Researcher: What surface does this 67-residue minibinder cover on its target, an HNH endonuclease from Acetobacteraceae?

The target sequence is: MMRLPSLPLSSHPSAWGGALGAGWREASPVSPAHAAPCRFCGAYATGRQEAFHLNGDHANDAAGNLAWACTLCHLTQHLDVASAERAATLIWLPEMPQQAIFAITRSAHLALLAADEDPALDTLPRQDSPVIVAAWRALSTLRAREAACERRLRTTDPATLGGALLGLTAHAYVNRSTLLQGVRLLPLGRLVRDDKDIYPELLRAWAEPPARQASRTEAA

The starting binder is: MTARELIQRIYEFLASLNVEELAEFLEFIYEFLKKMFGGSDEDEEEKVREYSERLKEFEEKIRRRRQ

Structure prediction before any mutation:
């Protein structure tokens, strides 16, 4: 049985603030972004992988501190970005690893997009086919876990959590996984970057077969 | 089998599906999430057993389709 790498929700002063969203490092000095699978979930996305700073310190670009990650796994280090324009929310679901939540939501969002529905379901879908209903219901069931998170943390806002993490002592921060054991980031079907929702492009990139994505990367 | 082990199997299987197969599997995901986390009063061991069997059936259906 494959074990998923640890992917805790993180906050570091060097990663916080719109400057890191605007100065996002999409390439690594050790490998091309589009050639590598996500270190945490294994997803490929040609030209879309992002540099993940393993210790959270975004000033540390040593090769041993960098890994490639998909945009969703990378958001766990950028809770302010996750909060912006309601890109994500917080839920309480200790039974499910973060990467599994990302895989389920990615799949449901892709099913909606493929049917010309808005992946960001703030309203009911227009269509009622079994696939669309199932996708919407899966997303809604996960989102209903916001209430349990609100009760435990008094917030479901990723930026509020991220700000609180920045204020912890070093000892409390190192032990944050115990405090946040069941807290998970839930993508909401949109991701605005430079005033454009790039989430549909990400969904299409994730839908491509890995072999085809790898071949395209090598040809470039 | 525990609920955590079942979720891990579902995740691994989900990662292997193409878009069309995934669309069919999303109804399974919804029902699983609703049953396991939606306040049902059924016994957890029975729920895990039921969904483990349904997962096996879906896995076999996909395997035969791909032959």
């Amino acid at each position: 049985m494959m074990r998923l790498p640890s992917l805790p929700l993180s906050s570091h002063p060097s990663a916080w603030g719109g400057a890191l969203g605007a100065g996002w490092r999409e390439a690594s000095p050790v490998s091309p972004a589009h050639a590598a699978p996500c270190r945490f979930c294994g997803a490929y996305a040609t030209g879309r992988q992002e540099a993940f700073h393993l210790n959270g310190d975004h000033a540390n670009d040593a090769a041993g501190n960098l890994a490639w990650a998909c945009t969703l796994c990378h958001l766990t280090q950028h809770l302010d970005v996750a909060s912006a324009e309601r890109a994500a929310t917080l839920i309480w679901l200790p039974e499910m690893p973060q990467q599994a939540i990302f895989a389920i939501t990615r799949s449901a969002h892709l099913a909606l997009l493929a049917a010309d529905e808005d992946p960001a379901l703030d309203t009911l879908p227009r269509q009622d086919s079994p696939v669309i209903v199932a996708a919407w219901r899966a997303l809604s069931t996960l989102r209903a876990r916001e209430a349990a998170c609100e009760r435990r943390l008094r917030t479901t806002d990723p930026a509020t959590l991220g700000g609180a993490l920045l204020g912890l002592t070093a000892h409390a921060y190192v032990n944050r996984s115990t405090l946040l054991q069941g807290v998970r980031l839930l993508p909401l079907g949109r991701l605005v970057r430079d005033d454009k929702d790039i989430y549909p492009e990400l969904l299409r990139a994730w839908a491509e077969p890995p072999a085809r994505q790898a071949s395209r990367t090598e040809a470039a | 089998m525990t609920a955590r082990e079942l979720i891990q199997r579902i995740y691994e299987f989900l990662a292997s599906l193409n878009v069309e197969e995934l669309a069919e599997f999303l109804e399974f995901i919804y029902e699983f999430l609703k049953k396991m986390f939606g306040g049902s009063d059924e016994d957890e061991e029975e729920k895990v057993r039921e969904y483990s069997e349904r997962l096996k059936e879906f896995e076999e259906k996909i395997r035969r389709r791909r032959q």

Modeller: Two binder helices lie across a largely nonpolar helical face and its neighbouring loops, including the target's N-terminal stretch. The structures, and every verdict on whether binding rises, falls or holds, are computed rather than measured. Each mutant is built on the running best and compared with it.

Researcher: Is the binder substitution A15R affinity-enhancing, affinity-reducing or neutral?

Modeller: Neutral, by prediction. A15, in the first helix, has no stable partner, while arginine hydrogen-bonds to the backbone of target C41. Elsewhere, binder E27 gains contact with target A134, but binder Q8 loses its bond to the backbone of target M2, so the changes may cancel. The start remains the running best.

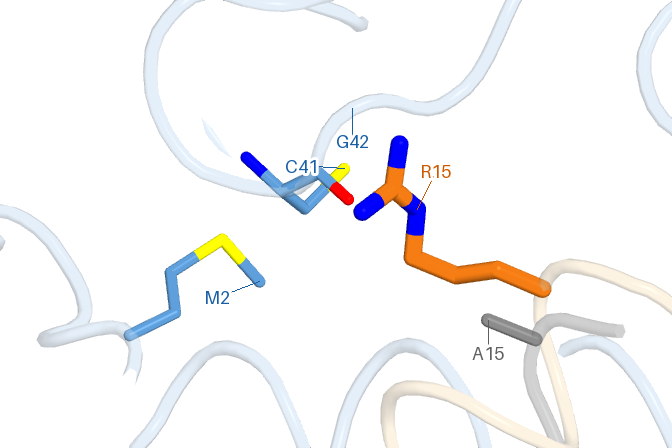
A15R near target M2, C41 and G42, with the old side chain gray, the new one orange and target residues blue. Dashes in these pictures mark polar contacts in a single prediction; some don't hold up in repeat predictions, and the text doesn't count them.

Researcher: Is binding worse or better with Y11T+L22A?

Modeller: Far better in the model, and this becomes the running best. Binder Y11 lies against target L4, Q99, A100 and A103 and bonds to the C41 backbone; threonine keeps only A100. In the second helix, L22 rests on target S107, which alanine only grazes. Binder L14 gains target S107 and binder V19 gains target A207, while binder A23 leaves target V131. Less bulk may let the helices settle differently, but this pair alone cannot show which substitution helps.

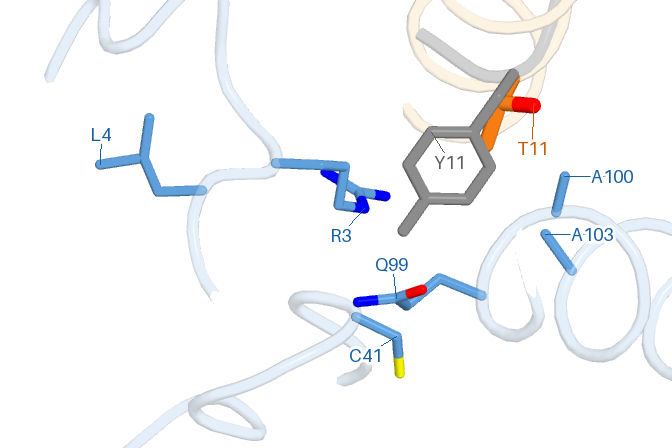
Y11T among target L4, C41, Q99, A100 and A103.

Researcher: Does R4M+Q8M improve recognition of the target?

Modeller: No, predicted recognition is unaffected, and neither is kept. Binder position 4 trades a hydrogen bond to the backbone of target P94 for contact with P97, and position 8 shifts from target R3 to L4. Nonpolar contact may compensate for the lost bond.

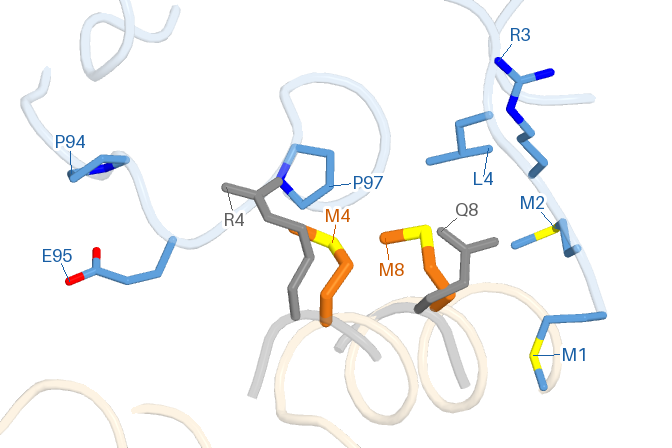
R4M+Q8M beside target R3, L4, P94 and P97.

Researcher: What does A15R+K34E do to affinity?

Modeller: It raises predicted affinity, and both join the running best. Binder R15 again reaches the backbone of target C41, while position 34 only skims target T141 with either charge. Binder F37 loses target M96. Since A15R alone is neutral in the starting design, the gain could reflect the charge reversal, the changed background or the combination.

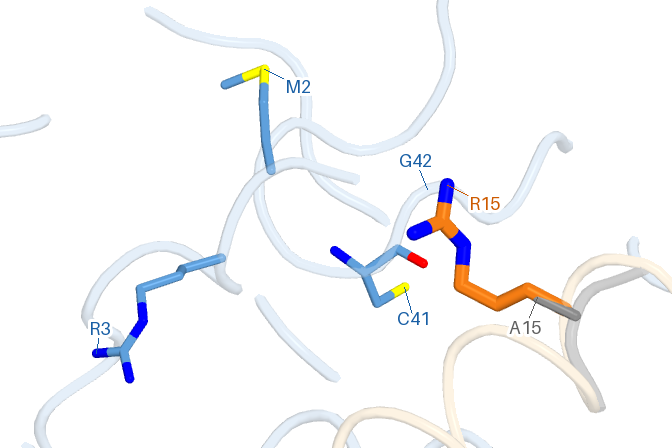
A15R beside target M2, R3, C41 and G42.

Researcher: How would you classify L14T+E34Q?

Modeller: As strongly affinity-reducing in the prediction. Binder L14 sits against target A103, I104 and S107, whereas the shorter, more polar threonine merely brushes A103 and S107. Binder Q34 gains a hydrogen bond to target T141, but the lost hydrophobic packing probably outweighs it. Both are dropped.

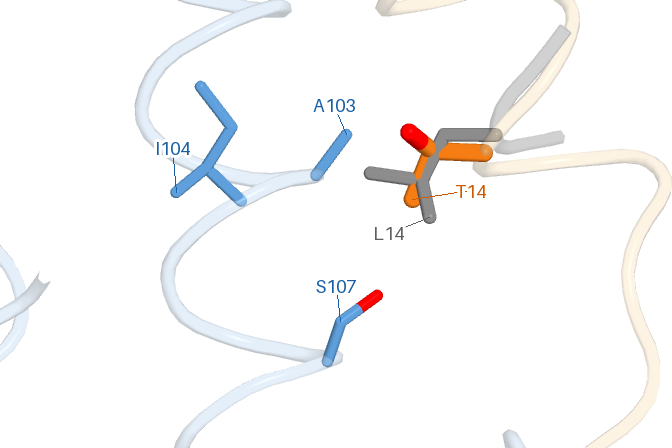
L14T facing target A103, I104 and S107.

Researcher: Is binding worse or better with R4E+Y30F?

Modeller: Worse, as modelled, so neither stays. Binder R4 lightly touches target P94 and E95; glutamate makes no lasting contact and might be repelled by E95. Binder F30 retains the tyrosine's contacts with target A134, R137 and A138, but lacks its hydroxyl. Either substitution could be responsible.

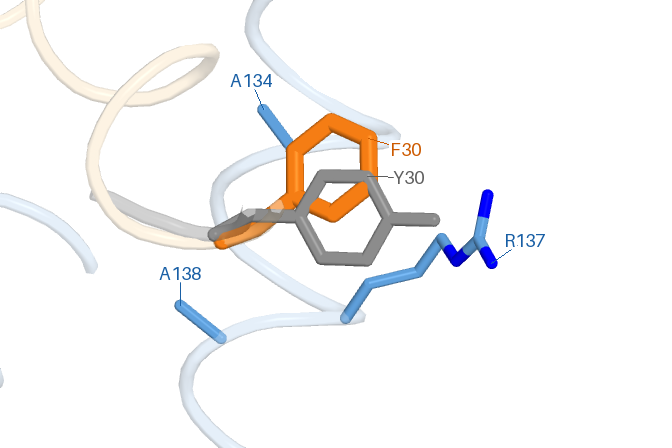
Y30F against target A134, R137 and A138.

Researcher: Does T11Y confer improved recognition?

Modeller: Yes, predicted recognition improves, and tyrosine returns to the running best. Where threonine reaches only target A100, the ring spans L4, Q99, A100 and A103, plausibly burying more surface. Binder Q8 also gains target L4. This suggests that L22A drives the earlier gain from Y11T+L22A, although the background has since changed.

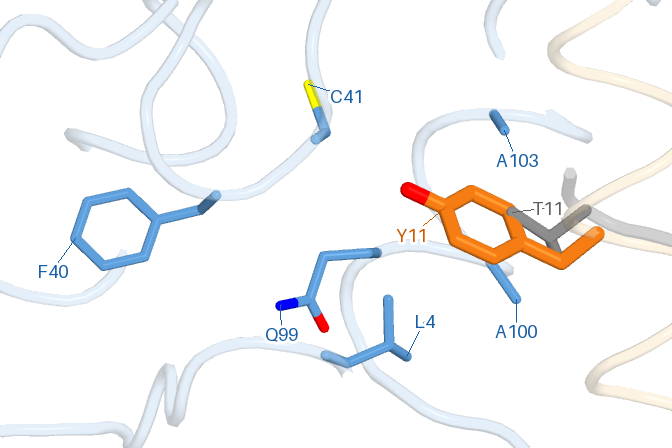
T11Y among target L4, Q99, A100 and A103.

Researcher: What does R15I do to affinity?

Modeller: It leaves computed affinity about the same. Isoleucine gives up the bond to the backbone of target C41 and just grazes A103, so that bond appears dispensable. The running best keeps R15.

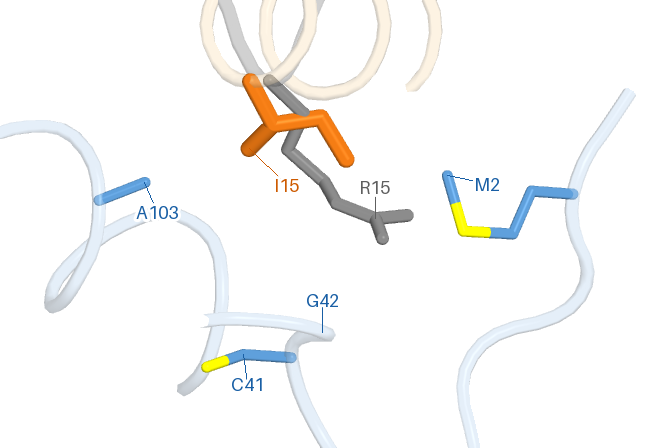
R15I near target C41, G42 and A103.

Researcher: Is R15Y+Y30I enhancing, reducing or neutral?

Modeller: Sharply reducing, by prediction, and it is set aside. Binder Y15 replaces arginine's bond with one to the backbone of target Q99, and contacts C41, Q99 and A103. Binder I30 keeps target R137 and A138 but loses A134, and binder Q8 loses target L4. Removing a ring at 30 or accommodating one at 15 could each be costly.

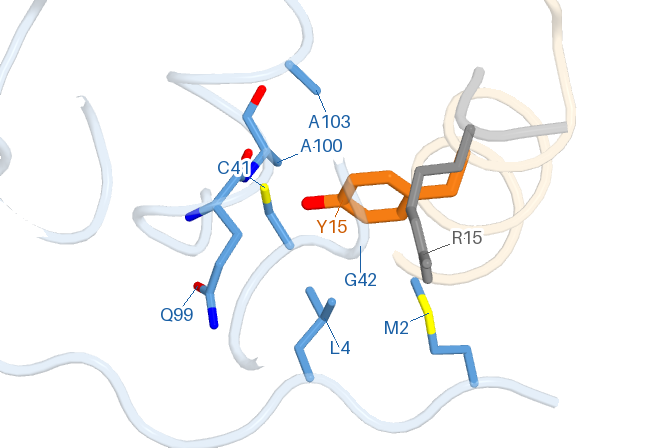
R15Y beside target C41, Q99 and A103.

Researcher: Is binding worse or better with Q8R?

Modeller: Neither; predicted binding is essentially unchanged, and Q8 stays. Both residues lie against target M1 and L4 and hydrogen-bond to the M2 backbone. One long polar side chain seems to stand in for another.

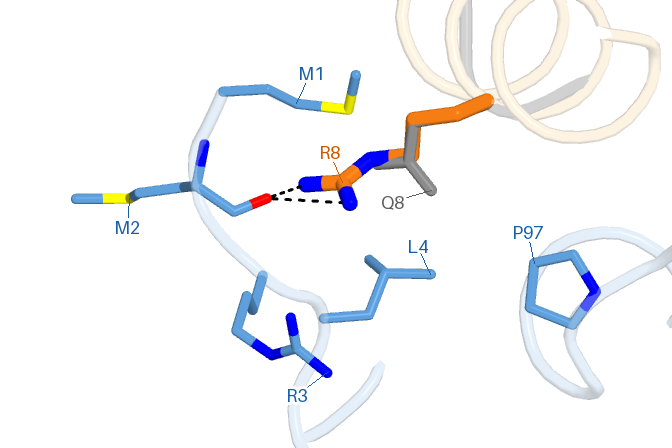
Q8R alongside target M1, M2 and L4.

Researcher: Does I29W+Y30E improve recognition?

Modeller: No, modelled recognition worsens greatly, so neither is adopted. Binder W29 adds target M96 to the existing I104 contact, and binder E30 still meets target A134, R137 and A138. However, binder L14 loses target I104 and binder Q8 loses target L4. Tryptophan may crowd the space around I104, while a carboxylate may cover two alanines poorly, even with an arginine nearby.

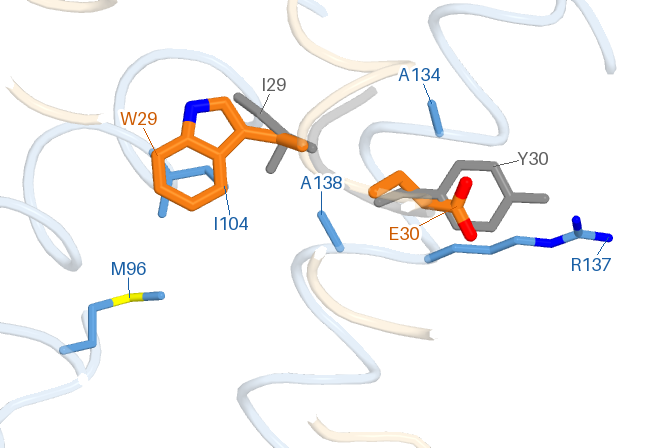
I29W+Y30E with target M96, I104, A134, R137 and A138.

Researcher: What happens to affinity with R4M+F37R?

Modeller: It is predicted to fall steeply, and the running best stands. Binder M4 makes less contact with target E95 than arginine does. Binder F37 rests on target L93 and E95, whereas R37 lies against target R145, bringing positive charges together. Nearby contacts rearrange: binder Y30 moves from target A134 to T141, and binder L33 loses target A138 while its backbone bonds to R145. Repulsion and lost aromatic packing are plausible causes, though neither substitution is isolated.

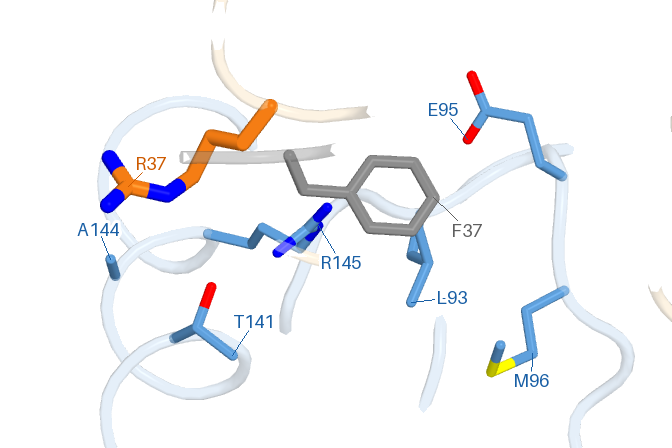
F37R near target L93, E95 and R145.

Researcher: How does Q8W+I29W classify?

Modeller: As strongly affinity-reducing in the model, and it is discarded. In the running best, Q8 engages target M1, M2 and L4, and I29 meets target I104. The mutant cannot be placed reliably, so its contacts offer no explanation. Both mutants containing W29 fare badly, which casts suspicion on bulk there without proving it.

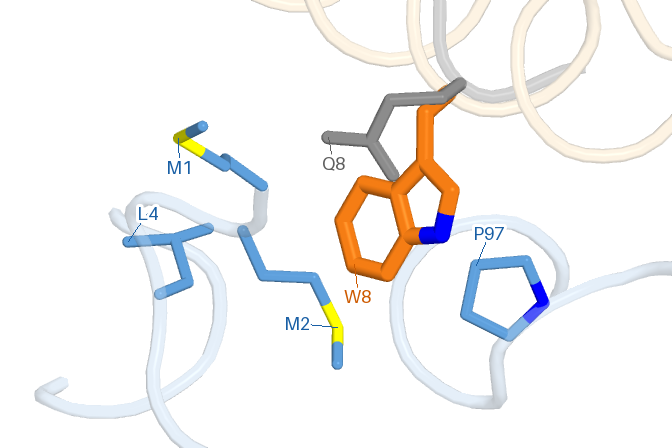
Q8W with target M1, M2, L4 and P97.

Researcher: Is binding worse or better with E5K+L33E?

Modeller: Far worse, by prediction, and neither is retained. Binder E5 only brushes target M1, while binder L33 nestles among target A138, T141 and L142. This mutant's placement is also uncertain, so the old contacts are the only guide. They suggest a penalty for putting charge into a mostly nonpolar site.

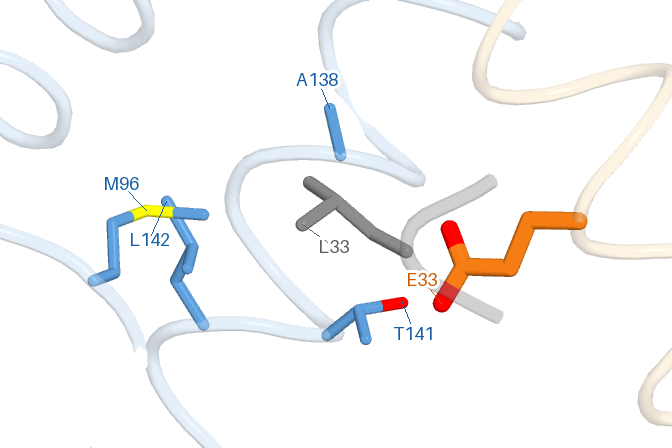
L33E laid onto the earlier design's pose, with target M96, A138, T141 and L142.

Researcher: Does Q8K+E12S improve recognition?

Modeller: No, computed recognition holds about level, and the running best is unchanged. Both binder positions lose their hydrogen bonds to the backbone of target M2. K8 skims target M2 and P97, while S12 still contacts M2, now joined by binder Y11. These bonds to the target's N-terminus seem to contribute little.

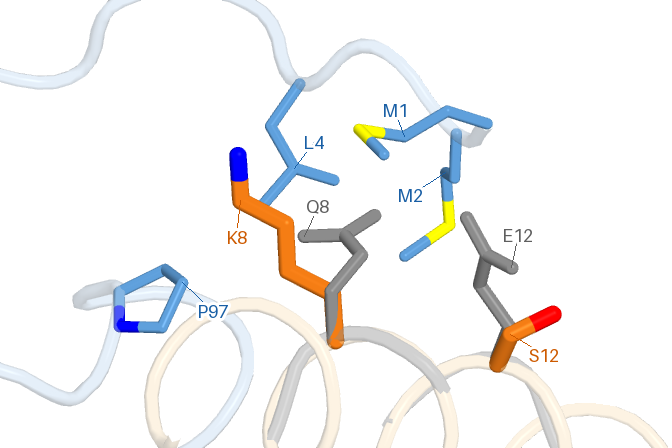
Q8K+E12S beside target M1, M2, L4 and P97.

Researcher: What does E12M+L33F do to affinity?

Modeller: It reduces predicted affinity, so both are left out. Binder M12 touches target M2 without the backbone bond. Binder F33 adds target M96 and I104 to leucine's partners, while target A134 passes from binder Y30 to L26. Since position 12 tolerates serine in the previous pair, crowding by the ring seems the likelier cause, despite its added contacts.

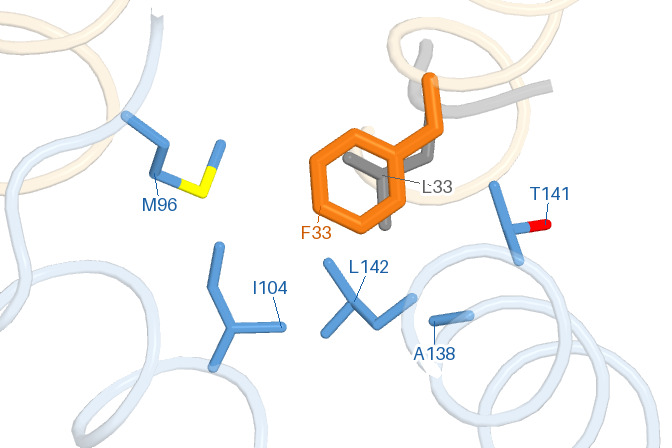
L33F among target M96, I104, A138, T141 and L142.

Researcher: Is R15F enhancing, reducing or neutral?

Modeller: Affinity-reducing, as computed, so R15 stays. Phenylalanine contacts target A43 instead of bonding to C41, and binder Q8 loses target L4. Isoleucine forfeits the same bond without penalty, so the ring's size or shape is the more plausible problem.

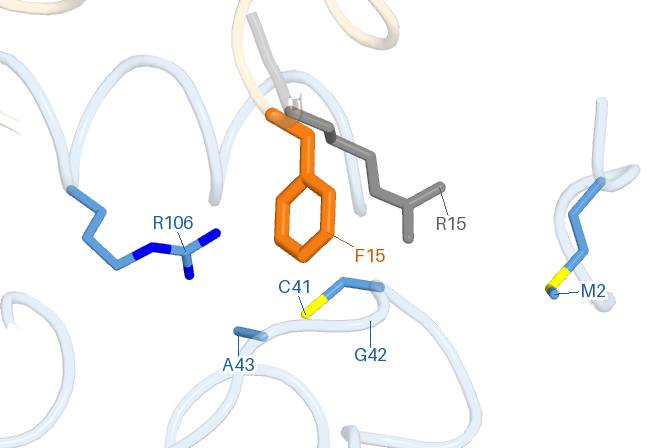
R15F near target C41, G42 and A43.

Researcher: Is binding worse or better with A22G+L33I?

Modeller: Worse in the prediction, and neither is kept. Binder G22 loses alanine's light touch on target S107 and may destabilize the helix. Binder I33 keeps target T141 and L142 but exchanges A138 for I104, and its branching near the backbone may fit less well. The two effects cannot be separated.

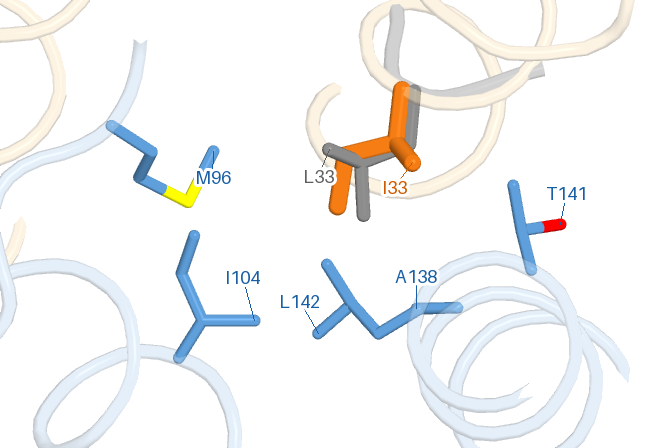
L33I among target I104, A138, T141 and L142.

Researcher: Which design is best overall?

Modeller: The one carrying A15R+L22A+K34E, with Y11 restored. It is predicted to bind far better than the start, with a confidently modelled interface.

Its sequence is: MTARELIQRIYEFLRSLNVEEAAEFLEFIYEFLEKMFGGSDEDEEEKVREYSERLKEFEEKIRRRRQ

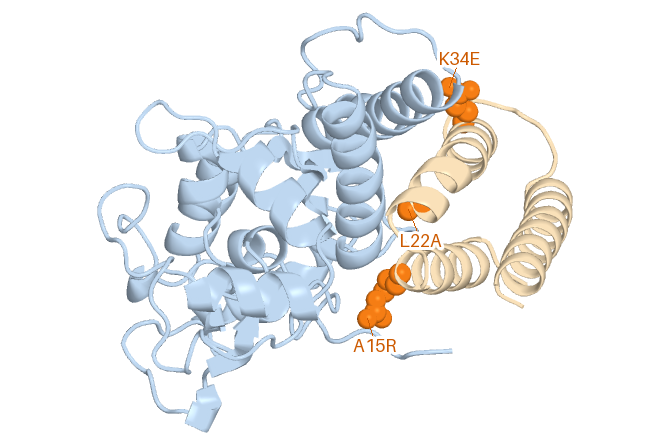
The whole final complex, target pale blue and binder pale orange, with the A15R, L22A and K34E side chains as orange spheres.

Researcher: What does this target want from a binder?

Modeller: The predictions favor a closely fitted hydrophobic face. On the first helix, that means tyrosine at 11 over target L4, Q99, A100 and A103, and leucine at 14 against target A103 and I104. On the second, it means isoleucine at 29 on target I104, tyrosine at 30 across target A134, R137 and A138, leucine at 33 by target L142, and phenylalanine at 37 on target L93 and E95. Binder I7, V19 and L26 extend this face, though no mutant tests them.

Alanine appears to suit binder position 22, and R15 and E34 are favored as a pair, while positions 8 and 12 tolerate some variety. The predictions argue against charge at 30, 33 or 37, aromatic rings at 15, 29 or 33, a small polar residue at 14, and glycine at 22. Most of those cautions rest on paired substitutions, but together they suggest that fit on the nonpolar face matters more than extra hydrogen bonds at its rim.